The binder covers a surface in two parts: a largely hydrophobic helix near the target's N-terminus, rich in phenylalanine and valine, and an adjoining strand face that mixes aliphatic and charged side chains. The target is an Ig-like domain-containing protein from Cyprinidae, and the binder is a helical minibinder of 93 residues. All structures and outcomes here are computed, and none is measured.

Target sequence: MNRFICVFAVFINKVCLQVTVEGVIGGSVVLPCSSTEHHVKLHDTDVHWRHNGSNIVFDIIKGEDSLVLQDSEYKNRAESFPPEYLRRNFSIKLNNLQHIHAGKYICHITPSYEQKTVLLIINGV

Starting binder: SEEEEEEEIFDAAIMAALDALDDDISDYQIAVHSADADKAMKLMKKLMRKLYAIMVKKFGASKELDKEMKKFEKAFKKRLLKELKEAKKRRNQ

Computed backbone of the complex, before any changes:
């Protein structure tokens, strides 16, 4: 029995399930996040967008946008697409990109416990 | 039971240790995306060393673990080389 394979599989999921998105300084990008759990109602759904682990980018609480805890770096920079929530598409747009916005973004969806990871690469001139 | 063993394998300590690799994983993926083969190879080796340390802490050192880690690293390196080729093509467009 290969007791190591479960740990290897979790590691591979962290490396292989990343979506890479490219942007440019001053431009905009869409960070994709969609749920495949169609049985969960929108008004029961929470979505937490985080950057580099702890920076709060955008929250959706019980199907409604919640910016109360949003990090000031993302104020007036992160946009949602509320009509897309009905299709369980919780993607966000980041505007006026700077080098500090590069890195790993994670979209956590509850109660389904889905997690979507996006690596944002920002090319400057 | 087997259920109890599986829960121990995926316990909070193992998941926290794997989550601690996230910054190194992001650095690795940036290097791969940029087609920076030397940096990507260095970061791949760093990730393999850190993964090995996690595995030793959880399961103890053994010849079996060493064999499985070498097999895993070999497969991971094959994947890296393929991804570097793809990244180089995209960069040349």
């Amino acid at each position: 029995m290969n007791r190591f394979i479960c740990v290897f599989a979790v590691f591979i999921n962290k490396v292989c399930l990343q979506v890479t998105v490219e942007g440019v300084i001053g431009g905009s990008v869409v960070l994709p996040c969609s749920s495949t759990e169609h049985h969960v109602k929108l008004h029961d759904t929470d979505v937490h967008w985080r950057h580099n682990g702890s920076n709060i980018v955008f929250d959706i609480i019980k199907g409604e946008d919640s910016l109360v805890l949003q990090d000031s770096e993302y104020k007036n920079r992160a946009e949602s697409f509320p009509p897309e929530y009905l299709r369980r598409n919780f993607s966000i747009k980041l505007n006026n990109l700077q080098h500090i916005h590069a890195g790993k973004y994670i979209c956590h969806i509850t109660p389904s416990y889905e997690q979507k990871t996006v690596l944002l690469i920002i090319n400057g001139v | 039971s087997e259920e109890e063993e599986e829960e121990e394998i995926f316990d909070a300590a193992i998941m926290a240790a794997l989550d601690a690799l996230d910054d190194d994983i992001s650095d690795y993926q940036i290097a791969v995306h940029s087609a920076d083969a030397d940096k990507a190879m260095k970061l791949m080796k760093k990730l393999m060393r850190k993964l090995y340390a996690i595995m030793v802490k959880k399961f103890g050192a053994s010849k079996e673990l060493d064999k499985e880690m070498k097999k895993f690293e070999k497969a991971f390196k094959k994947r890296l080389l393929k991804e570097l080729k793809e990244a180089k093509k995209r960069r040349n467009q």

Replaced residues always belong to the binder. Each mutant is built on, and compared with, the baseline, the best design up to that point.

## Mutant 1

I25->L changes a helix 2 residue resting on target K14 and V15, and L65->M a helix 4 residue on target F4. Predicted affinity is about the same, and the starting design remains the baseline. L25 trades V15 for target F11, while M65 keeps F4, so these conservative replacements probably exchange equivalent packing.

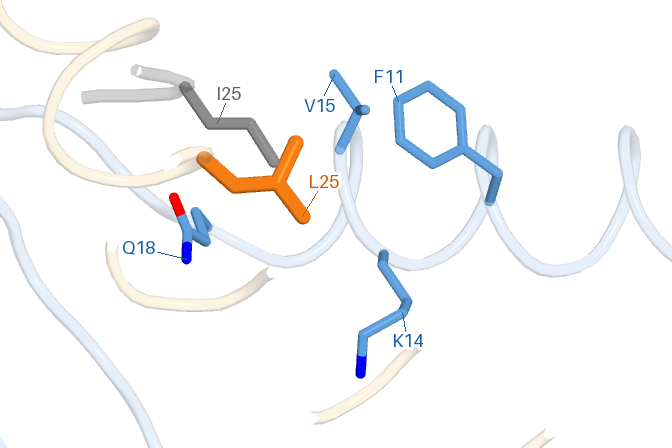
I25->L near target F11, K14, V15 and Q18, with the old side chain gray, the new one orange and target residues blue. Each close-up shows one of several predicted models, with close polar atoms joined by dashes; the discussion ignores those that don't recur across predictions.

## Mutant 2

H33->I removes a helix 2 histidine that contacts target T20 and I121 and hydrogen-bonds to target E22. R79->M alters a helix 4 contact with target C16. Neither replacement is kept, as predicted affinity hardly moves. I33 gives up E22 but reaches target L119, and M79 adds target I12. Extra nonpolar contact may offset the lost bond.

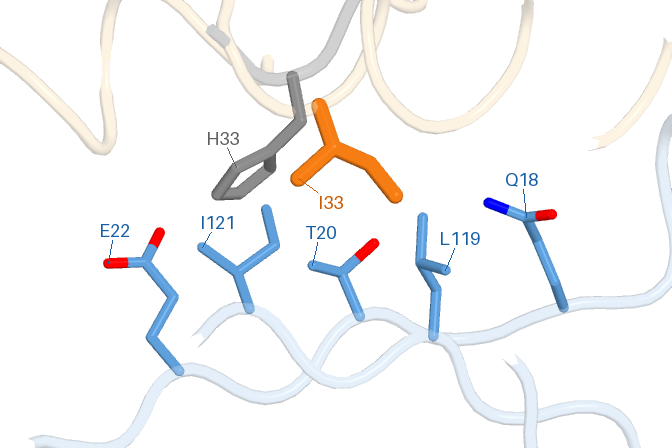
H33->I among target T20, E22, L119 and I121.

## Mutant 3

L51->F enlarges a helix 3 residue lying against target F8 and F11, and M69->H changes a helix 4 neighbour of F8. With predicted affinity essentially level, the baseline stands. F51 gains target V7, but binder L18 and L47 each lose a contact and H69 only grazes F8. The ring seems to redistribute packing without adding to it.

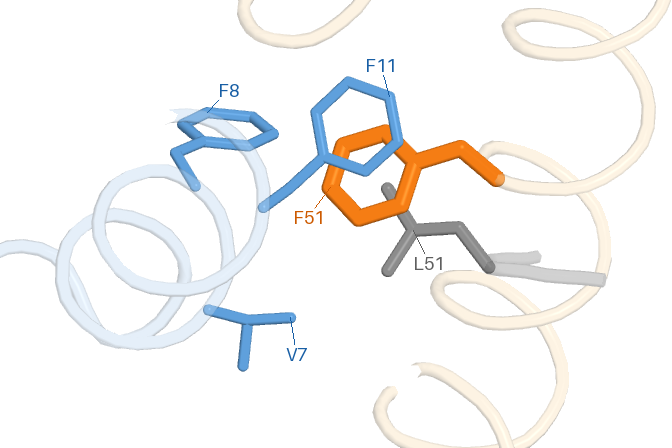
L51->F beside target V7, F8 and F11.

## Mutant 4

F10->Y modifies a loop residue touching target V10. In helix 4, E64->Q and E68->Q neutralize residues on target F4, with E68 also meeting F8. Predicted affinity shows no real change, and the mutant is set aside. All three positions keep their partners, suggesting that the two charges matter little here.

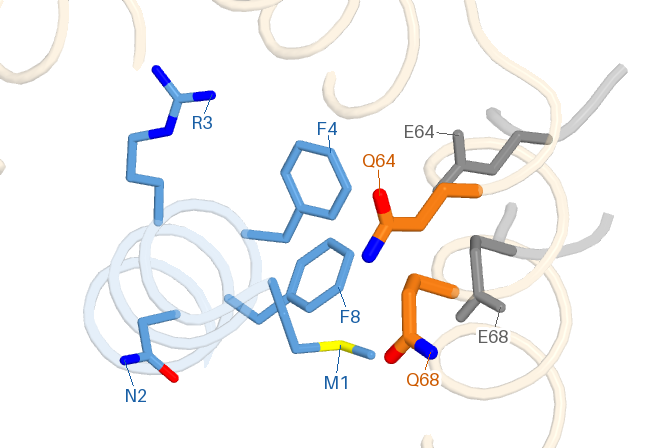
E64->Q and E68->Q near target F4 and F8.

## Mutant 5

F10->L replaces the loop ring on target V10. Q29->N shortens a helix 2 amide that hydrogen-bonds to the backbone of target V15 and touches target L119. Predicted affinity is much higher, and this mutant becomes the baseline.

L10 now meets target C6 and V7 as well as V10. N29 retains its contacts and adds a hydrogen bond to target Q18, while binder S26 gains one to target K104. The smaller side chains may let the binder seat more closely, although their contributions cannot be separated.

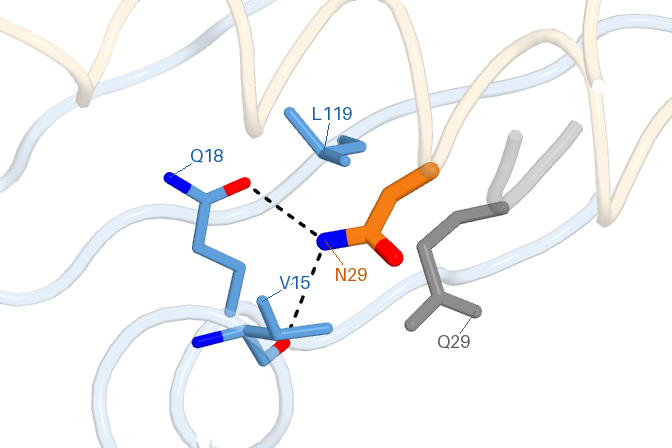
Q29->N with target V15, Q18 and L119.

## Mutant 6

Both replacements lie in helix 2: I14->L at a contact with target V7, and N29->I at the amide bonded to target V15 and Q18. The pair gives lower predicted affinity and is dropped. L14 scarcely reaches V7. I29 fills the site but cannot make side-chain hydrogen bonds, and binder S26 loses bonds to Q18 and target K104, suggesting that this patch needs polar partners.

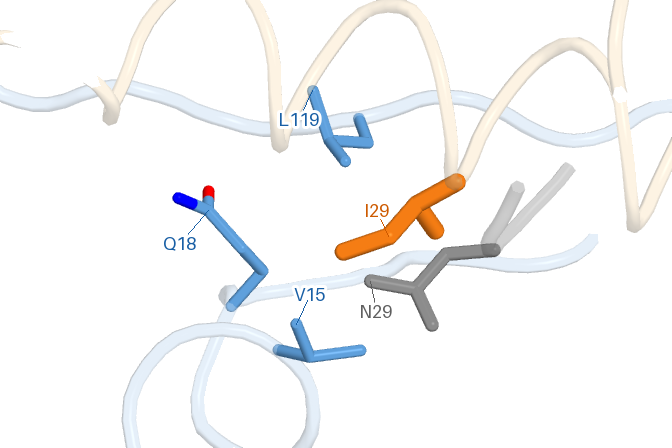
N29->I facing target V15, Q18 and L119.

## Mutant 7

In helix 2, I25->Q replaces the residue nestled among target F11, K14 and V15, and I30->W the one on target L119. Predicted affinity is far lower, so the baseline holds. Q25 retains only V15, W30 moves to target E22 and I121, and binder D23 loses its salt bridge to target K104. Polarity in a hydrophobic site and excess bulk on the strands could both contribute.

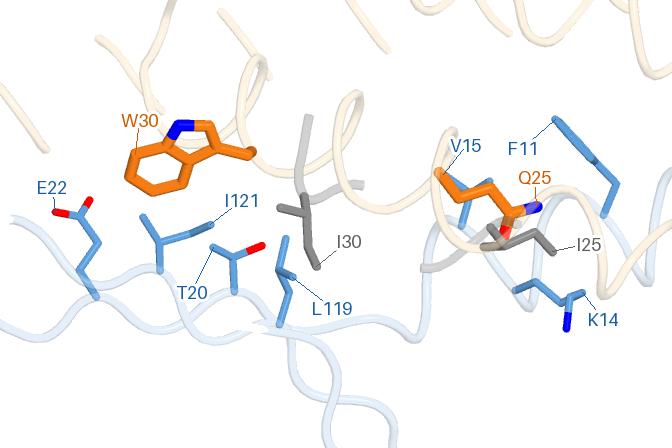
I25->Q and I30->W with target F11, K14, V15, E22, L119 and I121.

## Mutant 8

N29->T alters the partner of target V15 and Q18, while M48->F changes a helix 3 contact with target F11. The result is lower predicted affinity, and neither is retained. F48 still meets F11, but T29 keeps only target L119, and binder S26 again loses bonds. Threonine, though polar, apparently lacks the reach and geometry of asparagine.

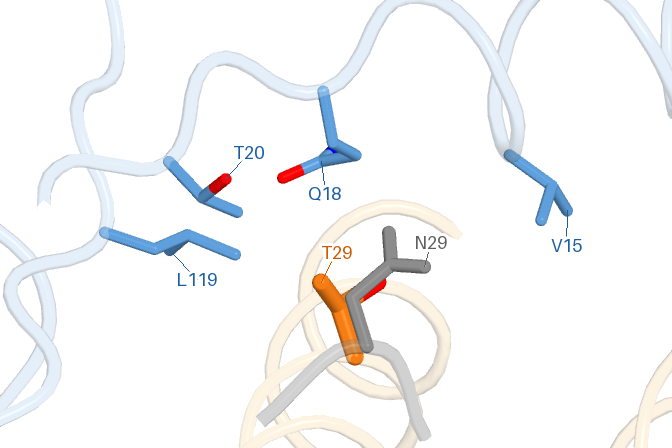
N29->T near target V15, Q18, T20 and L119.

## Mutant 9

E6->I changes a helix 1 residue touching target C6, and M69->R revisits a contact with target F8. Predicted affinity stays roughly where it was, as does the baseline. Both new side chains only brush their partners. Since histidine was also tolerated at 69, that position appears peripheral.

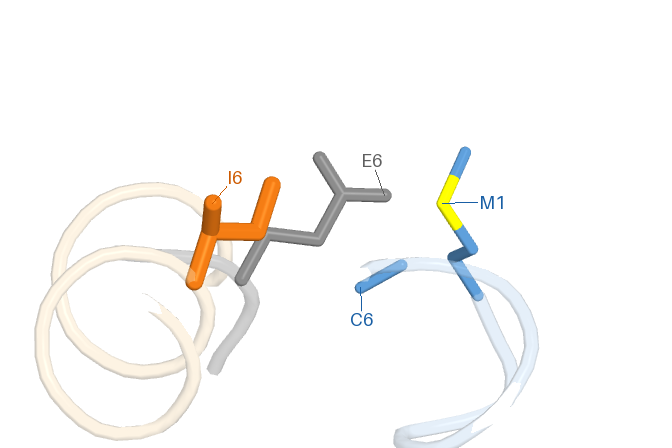
E6->I beside target M1 and C6.

## Mutant 10

I25->Q, at the contact with target F11, K14 and V15, is paired with S26->V, whose serine hydrogen-bonds to target Q18 and K104. This combination is discarded, with much lower predicted affinity. Q25 bonds to Q18 and the K14 backbone but leaves F11, and V26 merely skims target L119. The new bonds seemingly cannot replace the isoleucine's packing and the serine's hydroxyl.

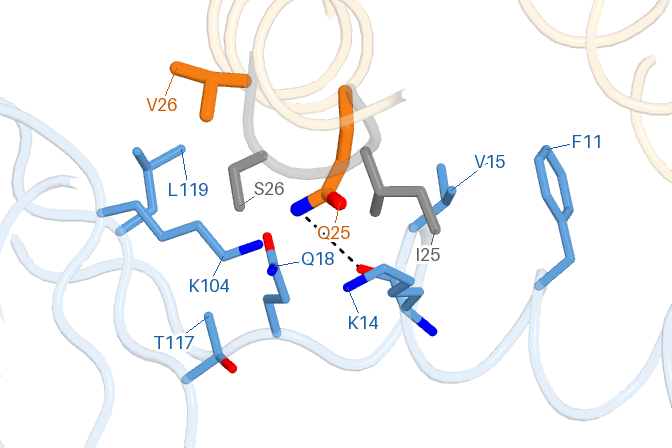
I25->Q and S26->V among target F11, K14, V15, Q18, K104 and L119.

## Mutant 11

I30->V trims the contact with target L119. In helix 4, R79->K changes a marginal neighbour of target V15 and C16, and R90->Q replaces an arginine paired with target E22. Predicted affinity is lower, and the baseline is unchanged. V30 adds target I121 and K79 stays marginal, but Q90 has no stable partner and binder S26 leaves target K104. Lost polar contacts are a plausible cause.

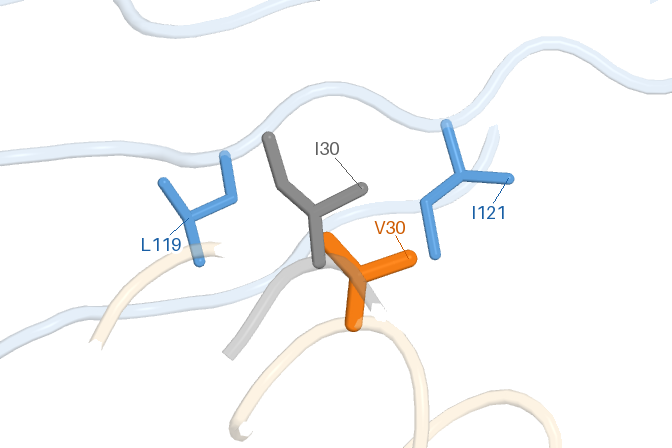
I30->V against target L119 and I121.

## Mutant 12

L10->I alters the loop contact with target C6, V7 and V10. In helix 2, D22->Y changes a residue with a backbone hydrogen bond to target Q18, and H33->S one touching target T20 and I121. Predicted affinity is far lower, and the mutant is rejected. Its position on the target cannot be modelled reliably, so no contacts explain the loss.

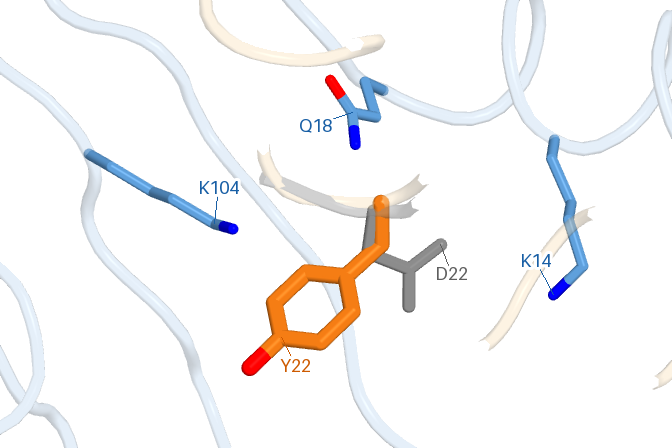
D22->Y near target K14, Q18 and K104, with the mutant overlaid on the baseline's pose.

## Mutant 13

L10->R puts a charge at the loop contact with target C6, V7 and V10, and S26->E lengthens the partner of target Q18 and K104. Lower predicted affinity leaves the baseline in place. R10 makes no lasting contact, and binder E6 and I9 lose contacts too. E26 touches K104 without forming a salt bridge. Arginine probably suits the nonpolar patch poorly, and glutamate may be too long.

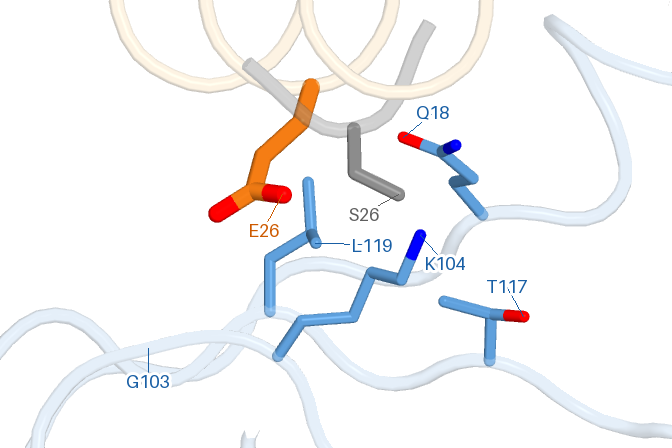
S26->E near target Q18, K104 and L119.

## Mutant 14

I25->V shortens the residue on target F11, K14 and V15, while R91->A removes a helix 4 hydrogen bond to target N123. Predicted affinity comes out lower, and both are abandoned. V25 reaches only V15, A91 disengages, and binder S26 loses target K104. Valine, like glutamine, misses F11, whereas the tolerated leucine reaches it, so hydrophobic reach may matter at 25.

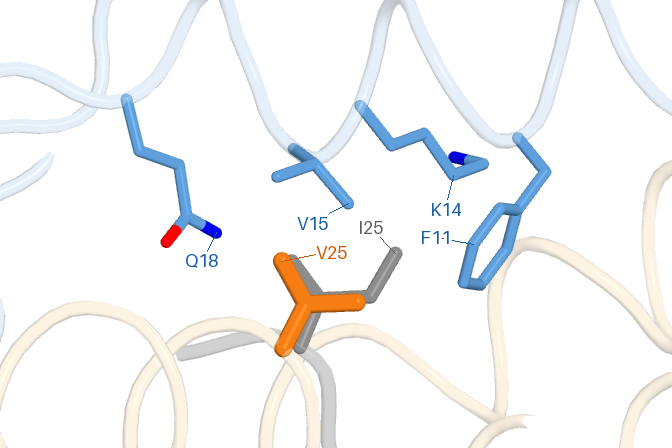
I25->V with target F11, K14, V15 and Q18.

## Mutant 15

D19->Q neutralizes a helix 2 residue salt-bridged to target K14, and E68->M replaces a contact with target F4. Higher predicted affinity makes this the new baseline. Q19 holds K14 through a hydrogen bond, while M68 spreads across target M1, F4 and F8. A flexible nonpolar chain plausibly suits these residues, though either replacement could be responsible.

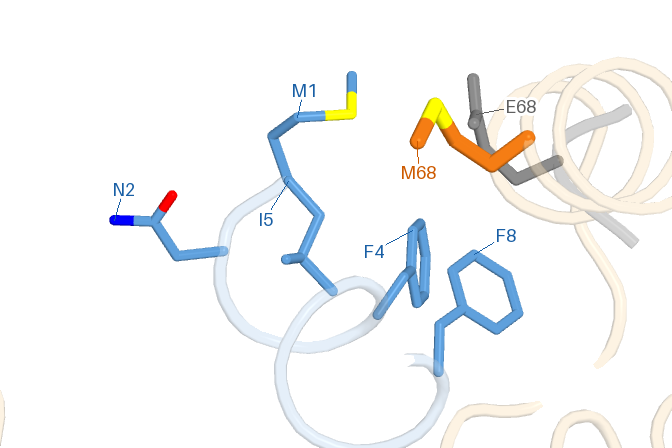
E68->M near target M1, F4 and F8.

## Mutant 16

S34->L enlarges a helix 2 residue that just reaches target I121. L65->G and M68->N change two contacts with target F4, the methionine also covering target M1 and F8. Predicted affinity is higher, and all three enter the baseline.

L34 sits against I121, and binder R91 forms a salt bridge with target E22. G65 nearly leaves F4, and N68 keeps F4 alone. Gains on the strands may outweigh these losses, and the broad packing of M68 appears dispensable.

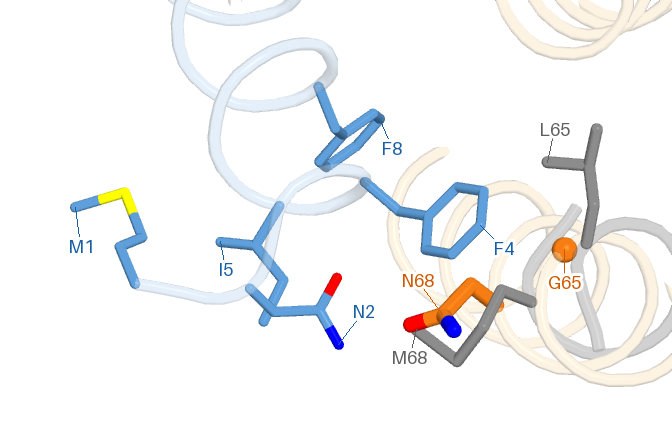
M68->N and L65->G near target M1, F4 and F8.

## Mutant 17

S26->D adds charge at the hydrogen bonds to target Q18 and K104, and R91->A removes the arginine paired with target E22. The baseline stays, since predicted affinity is much lower. D26 forms a salt bridge with K104, but A91 loses E22, binder L18 and Q19 release target K14, and binder D22 shifts from Q18 to K14. The new ion pairs apparently fail to offset this rearrangement and the missing arginine.

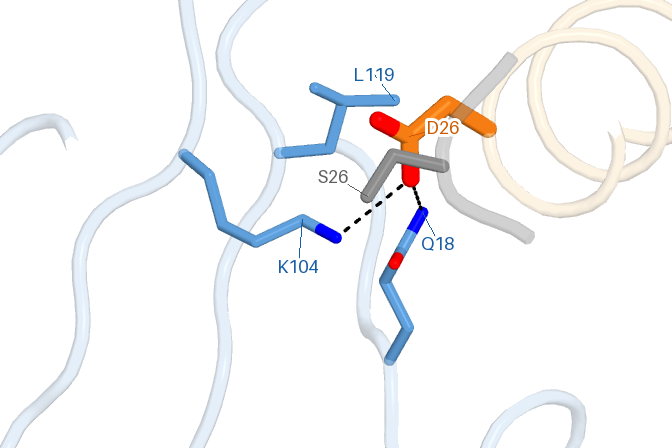
S26->D with target Q18, K104 and L119.

## Mutant 18

L10->I changes a loop residue that by now has no consistent target contact. F76->V shrinks a helix 4 ring covering target F11, I12 and V15. Predicted affinity is lower, and the pair is not adopted. I10 remains unengaged and V76 only grazes I12, making lost aromatic packing the likelier cause.

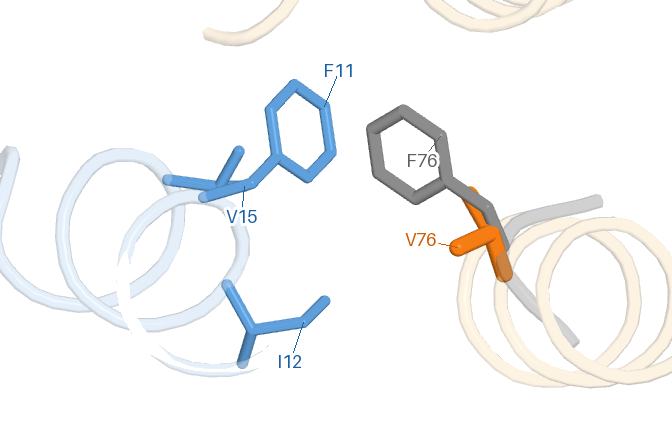
F76->V opposite target F11, I12 and V15.

## Mutant 19

L34->W enlarges the contact with target I121, and F59->N replaces a helix 3 ring lying on target R3, F4 and V7. The mutant has far lower predicted affinity and is not kept. W34 adds target N123, but N59 loses V7 and binder Y28 leaves target V15. A small amide probably covers the helix poorly, and tryptophan's bulk may also disturb the fit.

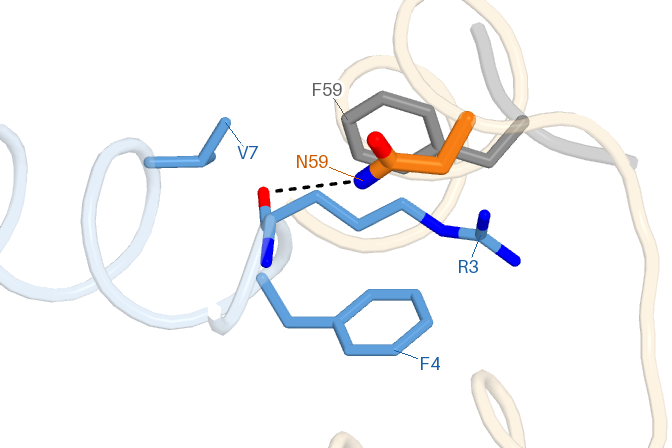
F59->N beside target R3, F4 and V7.

## What the target wants

The best design is mutant 16, with a confidently modelled interface and much higher predicted affinity than the start. It carries F10->L, D19->Q, Q29->N, S34->L, L65->G and E68->N.

Final binder: SEEEEEEEILDAAIMAALQALDDDISDYNIAVHLADADKAMKLMKKLMRKLYAIMVKKFGASKEGDKNMKKFEKAFKKRLLKELKEAKKRRNQ

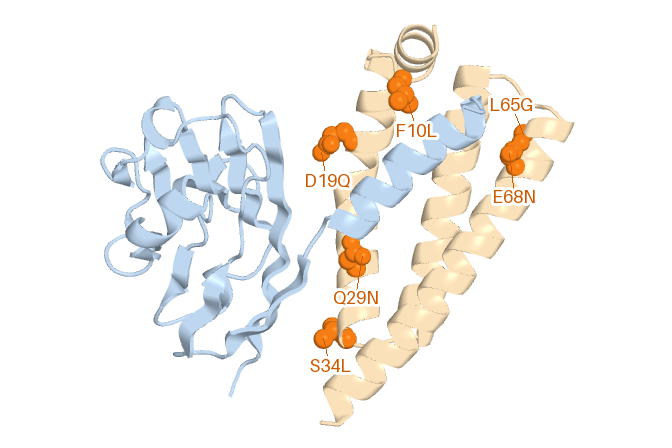
The final complex, with the target pale blue, the binder pale orange and side chains that differ from the start as orange spheres.

Because replacements always come in groups, single-position preferences are inferences. The predictions favor broad hydrophobic cover of target F4, V7, F8, F11 and V15, supplied by binder L18, I25, L51, M55, F59, F72 and F76. Position 25 appears to need isoleucine or leucine, and 59 and 76 their large rings.

Around target Q18, K104 and the V15 backbone, the predictions favor compact hydrogen-bonding side chains, namely binder S26 and N29, with D22 and D23 pairing with K104. On the strands, they favor medium aliphatic residues at binder 30 and 34 against target L119 and I121, and an arginine within reach of target E22. Binder positions 64, 65, 68 and 69 appear permissive.

The changes to avoid, on these predictions, are shorter or polar residues at 25, 59 and 76, valine or an acid at 26, isoleucine or threonine at 29, tryptophan at 30 or 34, and removal of the arginines at 90 and 91.